# Reading an exposed strand: a nanobody against GrpE

How does a binder grip an exposed β-strand? Its backbone needs hydrogen-bond partners, its valines need cover, and the glutamates nearby need polar company. That was the problem posed by GrpE from Actinoalloteichus. All structures and binding changes here were computed rather than measured.

Target sequence: MNCEKEPVNAVFEGTSAGFEPSNHVVGSHADPPAAETAAGAAMDAVLLEQALRERRELIRLCLYALDRARSAGVAERLEEGLASVGVAASRPDGQPFDPTHHEAGGVVTAPQPELAGTVAETEVVGFADRGTALRPPVVIVYSKAADR

Starting nanobody: QVQLVESGGGLVQAGGSLRLSCAVSGRTFSIKFTGWFRQAPGKEREFVAGISRRGKILYVADSAKGRFTISRDNAKNSVYLQMDSLKPEDTALYYCAAIDRRGYYDADNPSFYDYWGQGTQVTVSS

Computed backbone of the complex, before any changes:
């Protein structure tokens, strides 16, 4: 799950330092410093969850722009910026095709038998956010003619 | 839609050269792969060479290896097949074709190609 769902604790951090503690006040209580700290921590978690959600939305927009960039310089800058915040590209060109981490978008006969089963080219660059896959690379795979 | 127009075919002596061109127009951004096929009389259509959208040359058929070079000019939306050291067995109708389908495709299999040109005849005399 991308966000914390724990409820805010029932009491807020705040001083009861009114000029009268309101002894006409209810008998139930929580230690105000502890309650205020717990409420502050719950609110911080809500704000963090919102920030993380917004970050993911911005990453998605950057990937959209990267995929449609007509300039190699623009694409390179987007990829560098993504890397600087922990969003790393995956281009498995030349590596063995791995169906658990790669998506096969196409296949072509290997020009040499030893290339069969390897990635010929990455069509769509894959990305992971701090180790969590956002999308796999979409690749063209070399195969043998007999396998078709 | 996408339109493909081949040019550059003709009659040439064995050992000669020809350069085929495939002008691609329409929604060219959606094309994933462009290939050249050829079909000699009485033979099945065979894959000769192809080039991916990103420009990597992914395959040149064994019969054309070392003699044919595929290339692309993105500014002109054109794909070229340079054919050198031509032999009589290279005589065929040459087709340009493109893949635009979503999902998986097999670049060697003509049934996966969505768009085809009319073909250009290459005849190599002895």
């Amino acid at each position: 799950m991308n966000c914390e769902k724990e409820p805010v604790n029932a009491v807020f951090e705040g001083t009861s330092a009114g000029f009268e503690p309101s002894n006409h006040v209810v008998g139930s209580h929580a230690d105000p410093p502890a309650a205020e700290t717990a409420a502050g921590a719950a609110m911080d978690a809500v704000l963090l969850e919102q920030a993380l959600r917004e970050r993911r939305e911005l990453i998605r927009l950057c990937l959209y722009a990267l995929d449609r960039a007509r300039s190699a310089g623009v694409a390179e800058r987007l990829e560098e910026g993504l890397a600087s915040v922990g969003v790393a590209a995956s281009r498995p060109d030349g590596q063995p095709f791995d169906p658990t981490h790669h998506e096969a978008g196409g296949v072509v006969t290997a020009p040499q038998p030893e290339l069969a089963g390897t990635v010929a080219e990455t069509e769509v660059v894959g990305f992971a956010d701090r180790g969590t896959a956002l999308r796999p690379p979409v690749v063209i795979v070399y195969s043998k003619a007999a396998d078709r | 839609q996408v339109q493909l127009v081949e040019s550059g075919g003709g009659l040439v002596q064995a050992g000669g050269s020809l350069r085929l061109s495939c002008a691609v127009s329409g929604r060219t951004f959606s094309i994933k792969f462009t290939g050249w096929f050829r079909q000699a009389p009485g033979k099945e259509r065979e894959f000769v060479a192809g080039i991916s959208r990103r420009g990597k040359i992914l395959y040149v058929a064994d019969s054309a290896k070392g003699r044919f070079t595929i290339s692309r000019d993105n500014a002109k939306n054109s794909v070229y097949l340079q054919m050198d050291s031509l032999k009589p067995e290279d005589t065929a109708l040459y087709y340009c074709a493109a893949i635009d389908r979503r999902g998986y495709y097999d670049a060697d299999n003509p049934s996966f190609y969505d768009y085809w040109g009319q073909g250009t005849q290459v005849t190599v005399s002895s």

Numbering is sequential along each chain, without an antibody scheme. In the starting model, the binder's CDR3 loop ran along the target from Gly105 to Thr109, while CDR2 faced the target's Ala120, Glu121, Glu123 and Ile140.

## CDR3 and the acidic patch under CDR2

The first step changed the binder's aspartate 106 to tryptophan, and predicted recognition of the target deteriorated sharply. This CDR3 aspartate had rested against the target's Val107 and formed a salt bridge with Arg148. With tryptophan, the nanobody could not be placed reliably, perhaps because the loop could not accommodate a large nonpolar group.

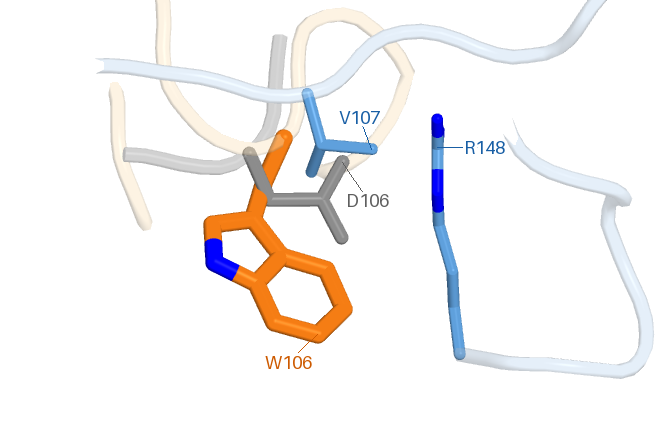
Aspartate 106 (gray) to tryptophan (orange), laid onto the earlier pose, with target Val107 and Arg148 in blue. The close-ups each come from a single predicted structure, whose polar contacts are dashed; the text goes by what most predictions agree on, which may be fewer bonds.

The tyrosine 105 to lysine variant showed reduced predicted binding. The binder's Tyr105 had paired backbones with the target's Gly105 and Val107, covered Gly105 and Gly106, and hydrogen-bonded to Glu123. Lysine only grazed the strand and the binder shifted, suggesting that the flat ring helped seat CDR3.

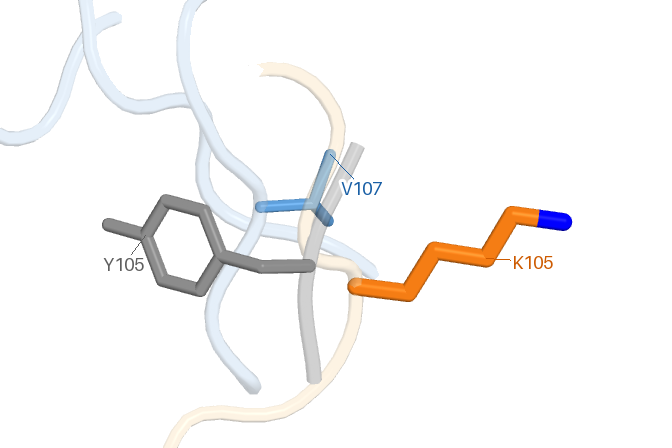
Tyrosine 105 to lysine near target Val107, with the old binder laid onto the new pose.

With serine 52 changed to histidine, the binder's modelled hold was far weaker. This CDR2 serine had hydrogen-bonded to the target's Glu121, whereas histidine left no dependable docking arrangement. The ring may have been too bulky. The starting design remained the current lead.

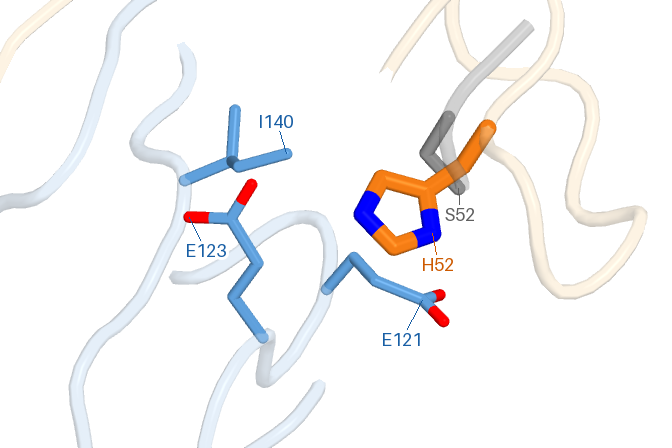
Serine 52 to histidine, with target Glu121, Glu123 and Ile140.

When CDR3's aspartate 108 was changed to asparagine, predicted recognition improved. The amide kept the hydrogen bonds to the backbone and side chain of the target's Thr109, while giving up local packing and a salt bridge to Arg148. Elsewhere, the binder's Phe29, Lys32 and Ile57 reached the target's Arg70, Glu123 and Val108, respectively. A neutral group may have been easier to draw out of water against the strand. This variant became the current lead.

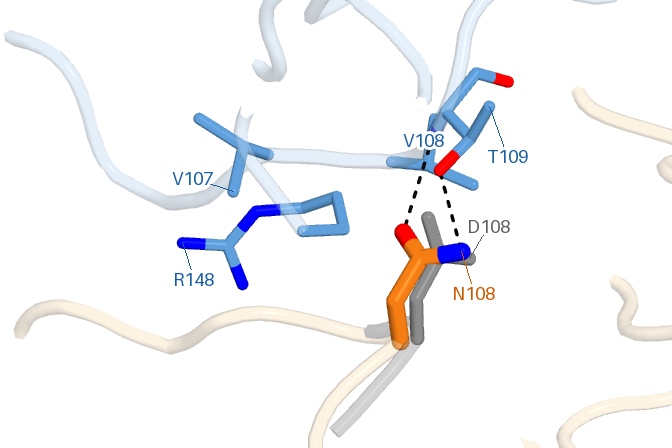
Aspartate 108 to asparagine, with target Val108, Thr109 and Arg148.

The alanine 107 to threonine variant showed essentially unchanged predicted binding. Both residues paired backbones with the target's Val107 and leaned on Val108. Threonine added a hydrogen bond to that Val107 backbone, possibly offset by packing lost elsewhere. Alanine stayed.

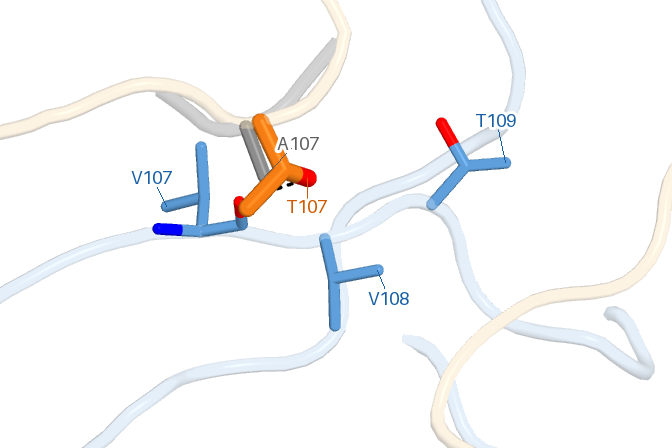
Alanine 107 to threonine, with target Val107, Val108 and Thr109.

In the serine 52 to lysine variant, the modelled hold was weaker. Lysine traded the hydrogen bond to the target's Glu121 for a salt bridge with Glu123 and contact with Ile140, while the binder's Lys32 lost its own bridge to Glu123. As with histidine, the position seemed to prefer something small.

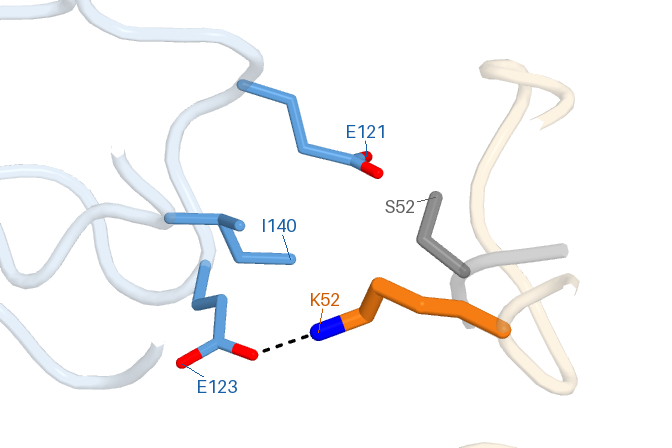
Serine 52 to lysine, with target Glu121, Glu123 and Ile140.

## The valine strand and its surroundings

Once tyrosine 104 was changed to asparagine, predicted recognition deteriorated. In the current lead, this CDR3 ring had spread over the target's Ala104, Gly106 and Val107. Asparagine reached only Val107, and its new hydrogen bond to that backbone apparently could not replace the broader cover.

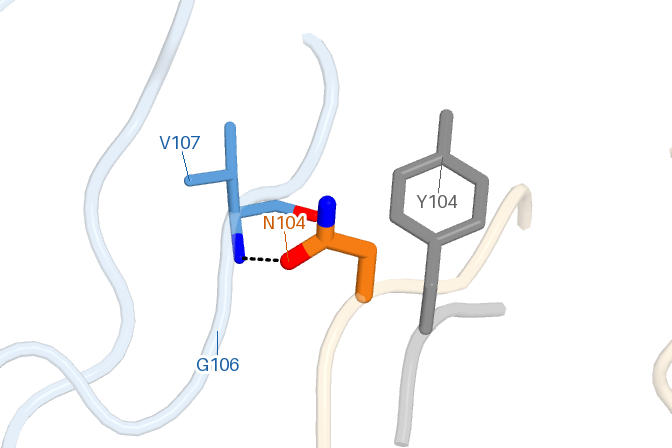
Tyrosine 104 to asparagine near target Gly106 and Val107, with the old binder laid onto the new pose.

The phenylalanine 29 to valine variant showed about the same computed binding. The CDR1 ring had touched the target's Arg70, while valine found no lasting partner, so that contact appeared dispensable. The mutation was not kept.

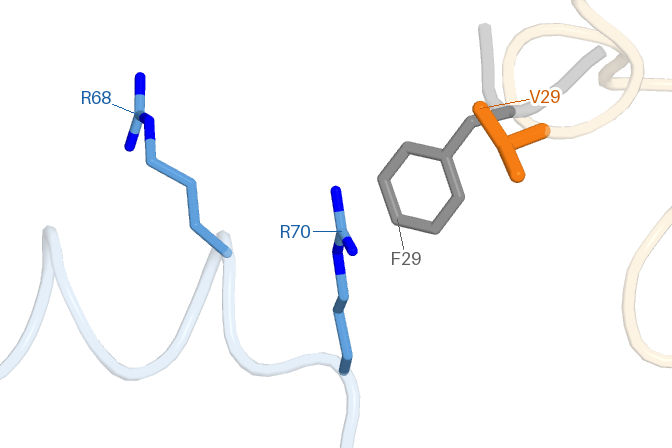
Phenylalanine 29 to valine, with target Arg68 and Arg70.

With tyrosine 105 changed to lysine, now alongside Asn108, the binder's predicted hold was far weaker. Tyrosine had lain against the target's Gly106 and Ile140 while pairing backbones with Gly105 and Val107. Lysine merely brushed Val107. Even main-chain hydrogen bonds, it seemed, depended on the side chain that positioned them.

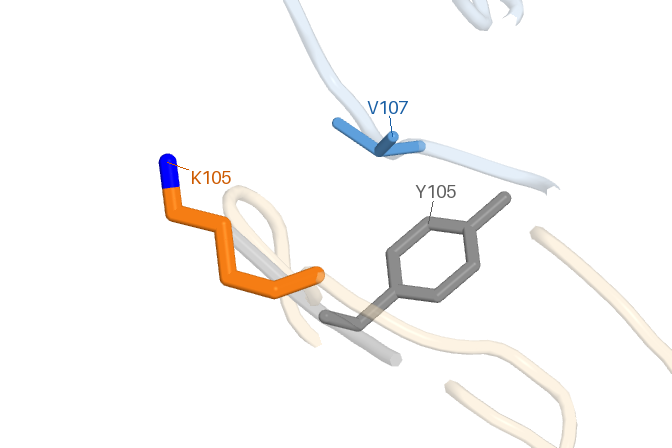
Tyrosine 105 to lysine beside target Val107, with the old binder superimposed on the new pose.

When CDR2's tyrosine 59 was changed to arginine, computed recognition deteriorated. Arginine preserved the packing against the target's Val108 and Thr109 and added a hydrogen bond to the Thr109 backbone. However, the binder's framework Lys65 lost its bond to the backbone of the target's Pro111, perhaps disturbed by another positive charge nearby.

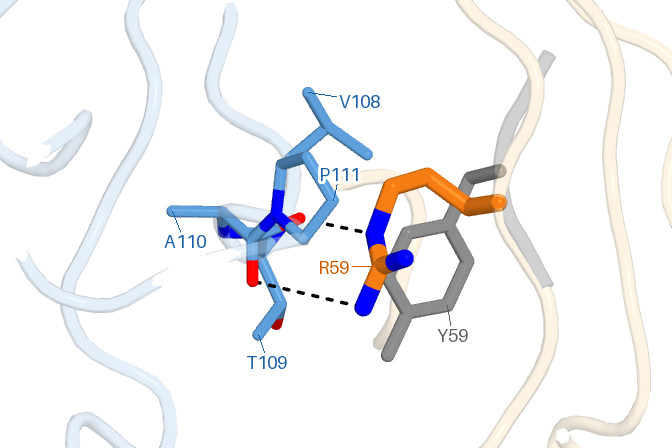
Tyrosine 59 to arginine, with target Val108, Thr109 and Pro111.

The asparagine 108 to isoleucine variant showed greatly reduced predicted binding. Isoleucine scarcely met the target's Val108 and Thr109, and its side chain could not hydrogen-bond. Aspartate and asparagine had both bonded to Thr109, making that loss the likely cause.

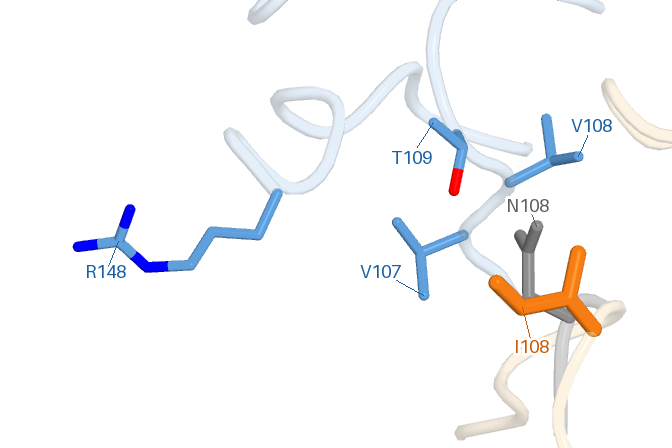
Asparagine 108 to isoleucine, with target Val108, Thr109 and Arg148.

In the aspartate 106 to leucine variant, the modelled hold was much weaker. Aspartate had sat against the target's Val107; leucine met Asp147 instead, in a shifted pose that also broke the bond from the binder's Lys65 to the target's Pro111. A nonpolar residue may have disfavored the loop's original placement.

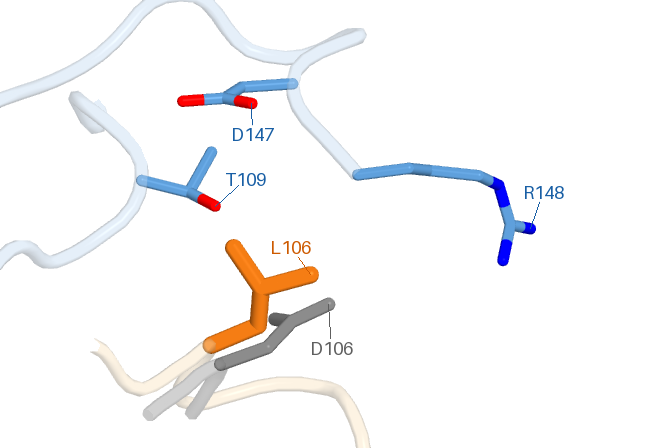
Aspartate 106 to leucine near target Thr109, Asp147 and Arg148, with the old binder laid onto the new pose.

## The CDR3 face and the residues around it

When CDR3's arginine 102 was changed to leucine, predicted recognition continued essentially unaltered. Neither side chain engaged the target consistently, which probably explained the indifference to charge. The current lead kept its arginine.

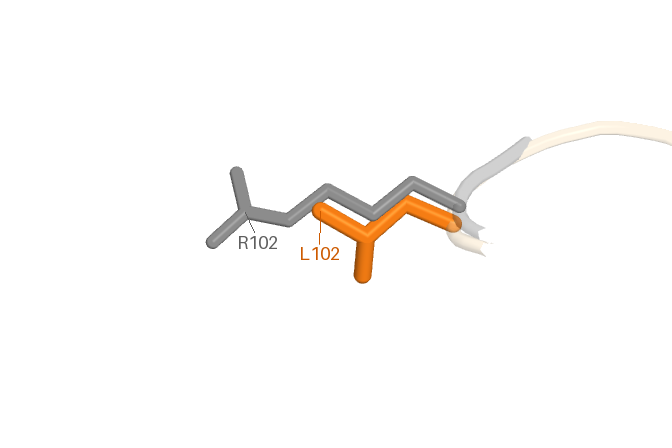
Arginine 102 to leucine, with no target residue close enough to draw.

The aspartate 106 to tryptophan variant, this time made from the current lead, showed greatly reduced predicted binding. Again no reliable pose emerged. Aspartate here had touched only the target's Val107, so the original Arg148 salt bridge could not be the whole explanation. Small size or polarity seemed more important.

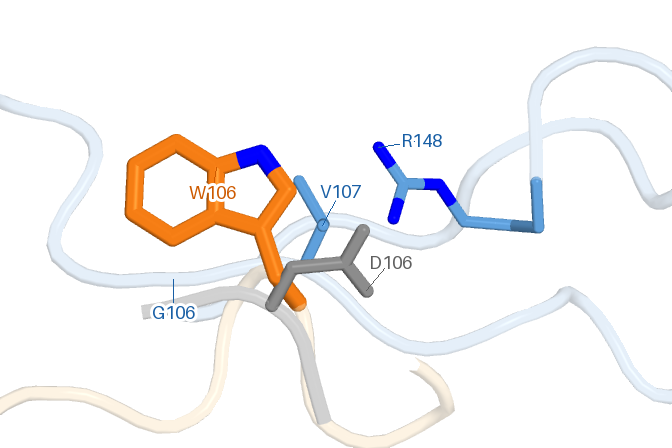
Aspartate 106 to tryptophan, laid onto the earlier pose, with target Gly106, Val107 and Arg148.

With tyrosine 104 changed to phenylalanine, the binder's modelled hold was stronger. The ring still covered the target's Gly106 and Val107 and now met Gly105 in place of Ala104, while the binder's Asn108 settled against the target's Val108. Taken with the asparagine result at position 104, this suggested a patch suited to a plain nonpolar ring. The mutation joined the current lead.

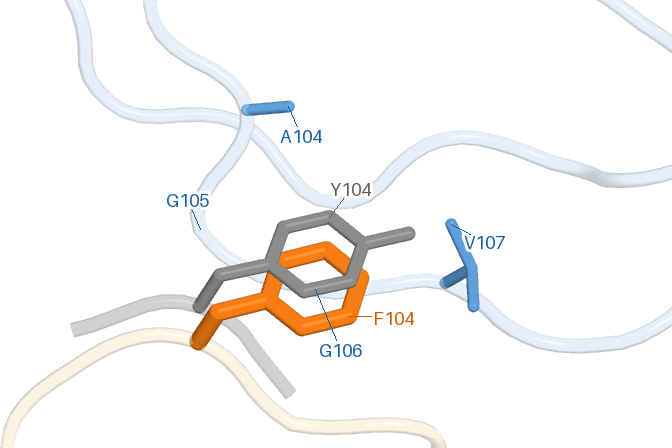
Tyrosine 104 to phenylalanine, with target Ala104, Gly105, Gly106 and Val107.

When the next step changed CDR1's threonine 34 to methionine, predicted recognition improved, and the mutation was kept. Neither residue had a stable target contact, so direct interactions did not explain the gain. The effect may have passed through CDR2, where Lys56 bonded to the backbone of the target's Ala120 and Leu58 met the target's Ala120 and Ile140. That loop also gave up bonds to the target's Glu121 and a salt bridge to Asp93.

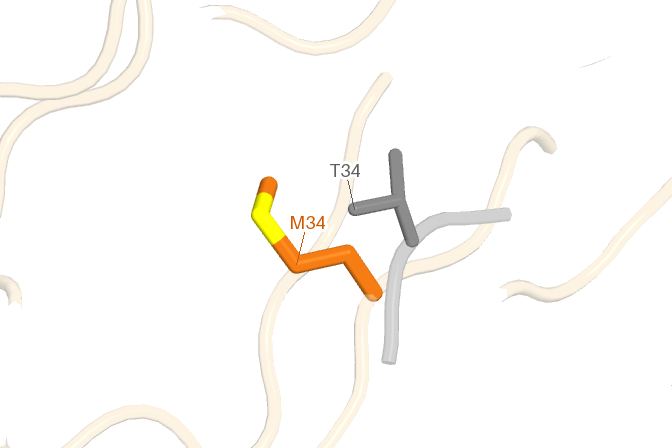
Threonine 34 to methionine, with no target residue close enough to draw.

## The whole interface

The best design combined aspartate 108 to asparagine, tyrosine 104 to phenylalanine and threonine 34 to methionine. Its interface was modelled with confidence, and its predicted binding was far better than at the start.

Final sequence: QVQLVESGGGLVQAGGSLRLSCAVSGRTFSIKFMGWFRQAPGKEREFVAGISRRGKILYVADSAKGRFTISRDNAKNSVYLQMDSLKPEDTALYYCAAIDRRGFYDANNPSFYDYWGQGTQVTVSS

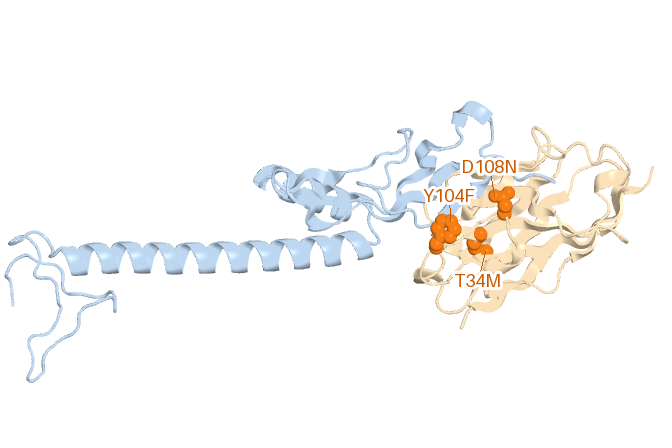
The final complex, with the target pale blue, the binder pale orange and the mutated side chains as orange spheres.

The predictions favored a CDR3 whose backbone paired with the target through binder positions 105 and 107. They preferred a nonpolar aromatic ring at 104, tyrosine at 105, the small, polar aspartate at 106 and a neutral hydrogen-bonding amide at 108, with either alanine or threonine tolerated at 107. Support came from the binder's small Ser52 beside the glutamates, Leu58 and Tyr59 against nonpolar surface, Lys65 at the target's Pro111 and, apparently indirectly, Met34.

They disfavored large side chains at binder position 52, hydrophobic replacements at 106 or 108, and loss of the rings at 59, 104 or 105. A new hydrogen bond or salt bridge was no guarantee of better predicted binding when it came at the cost of existing contacts.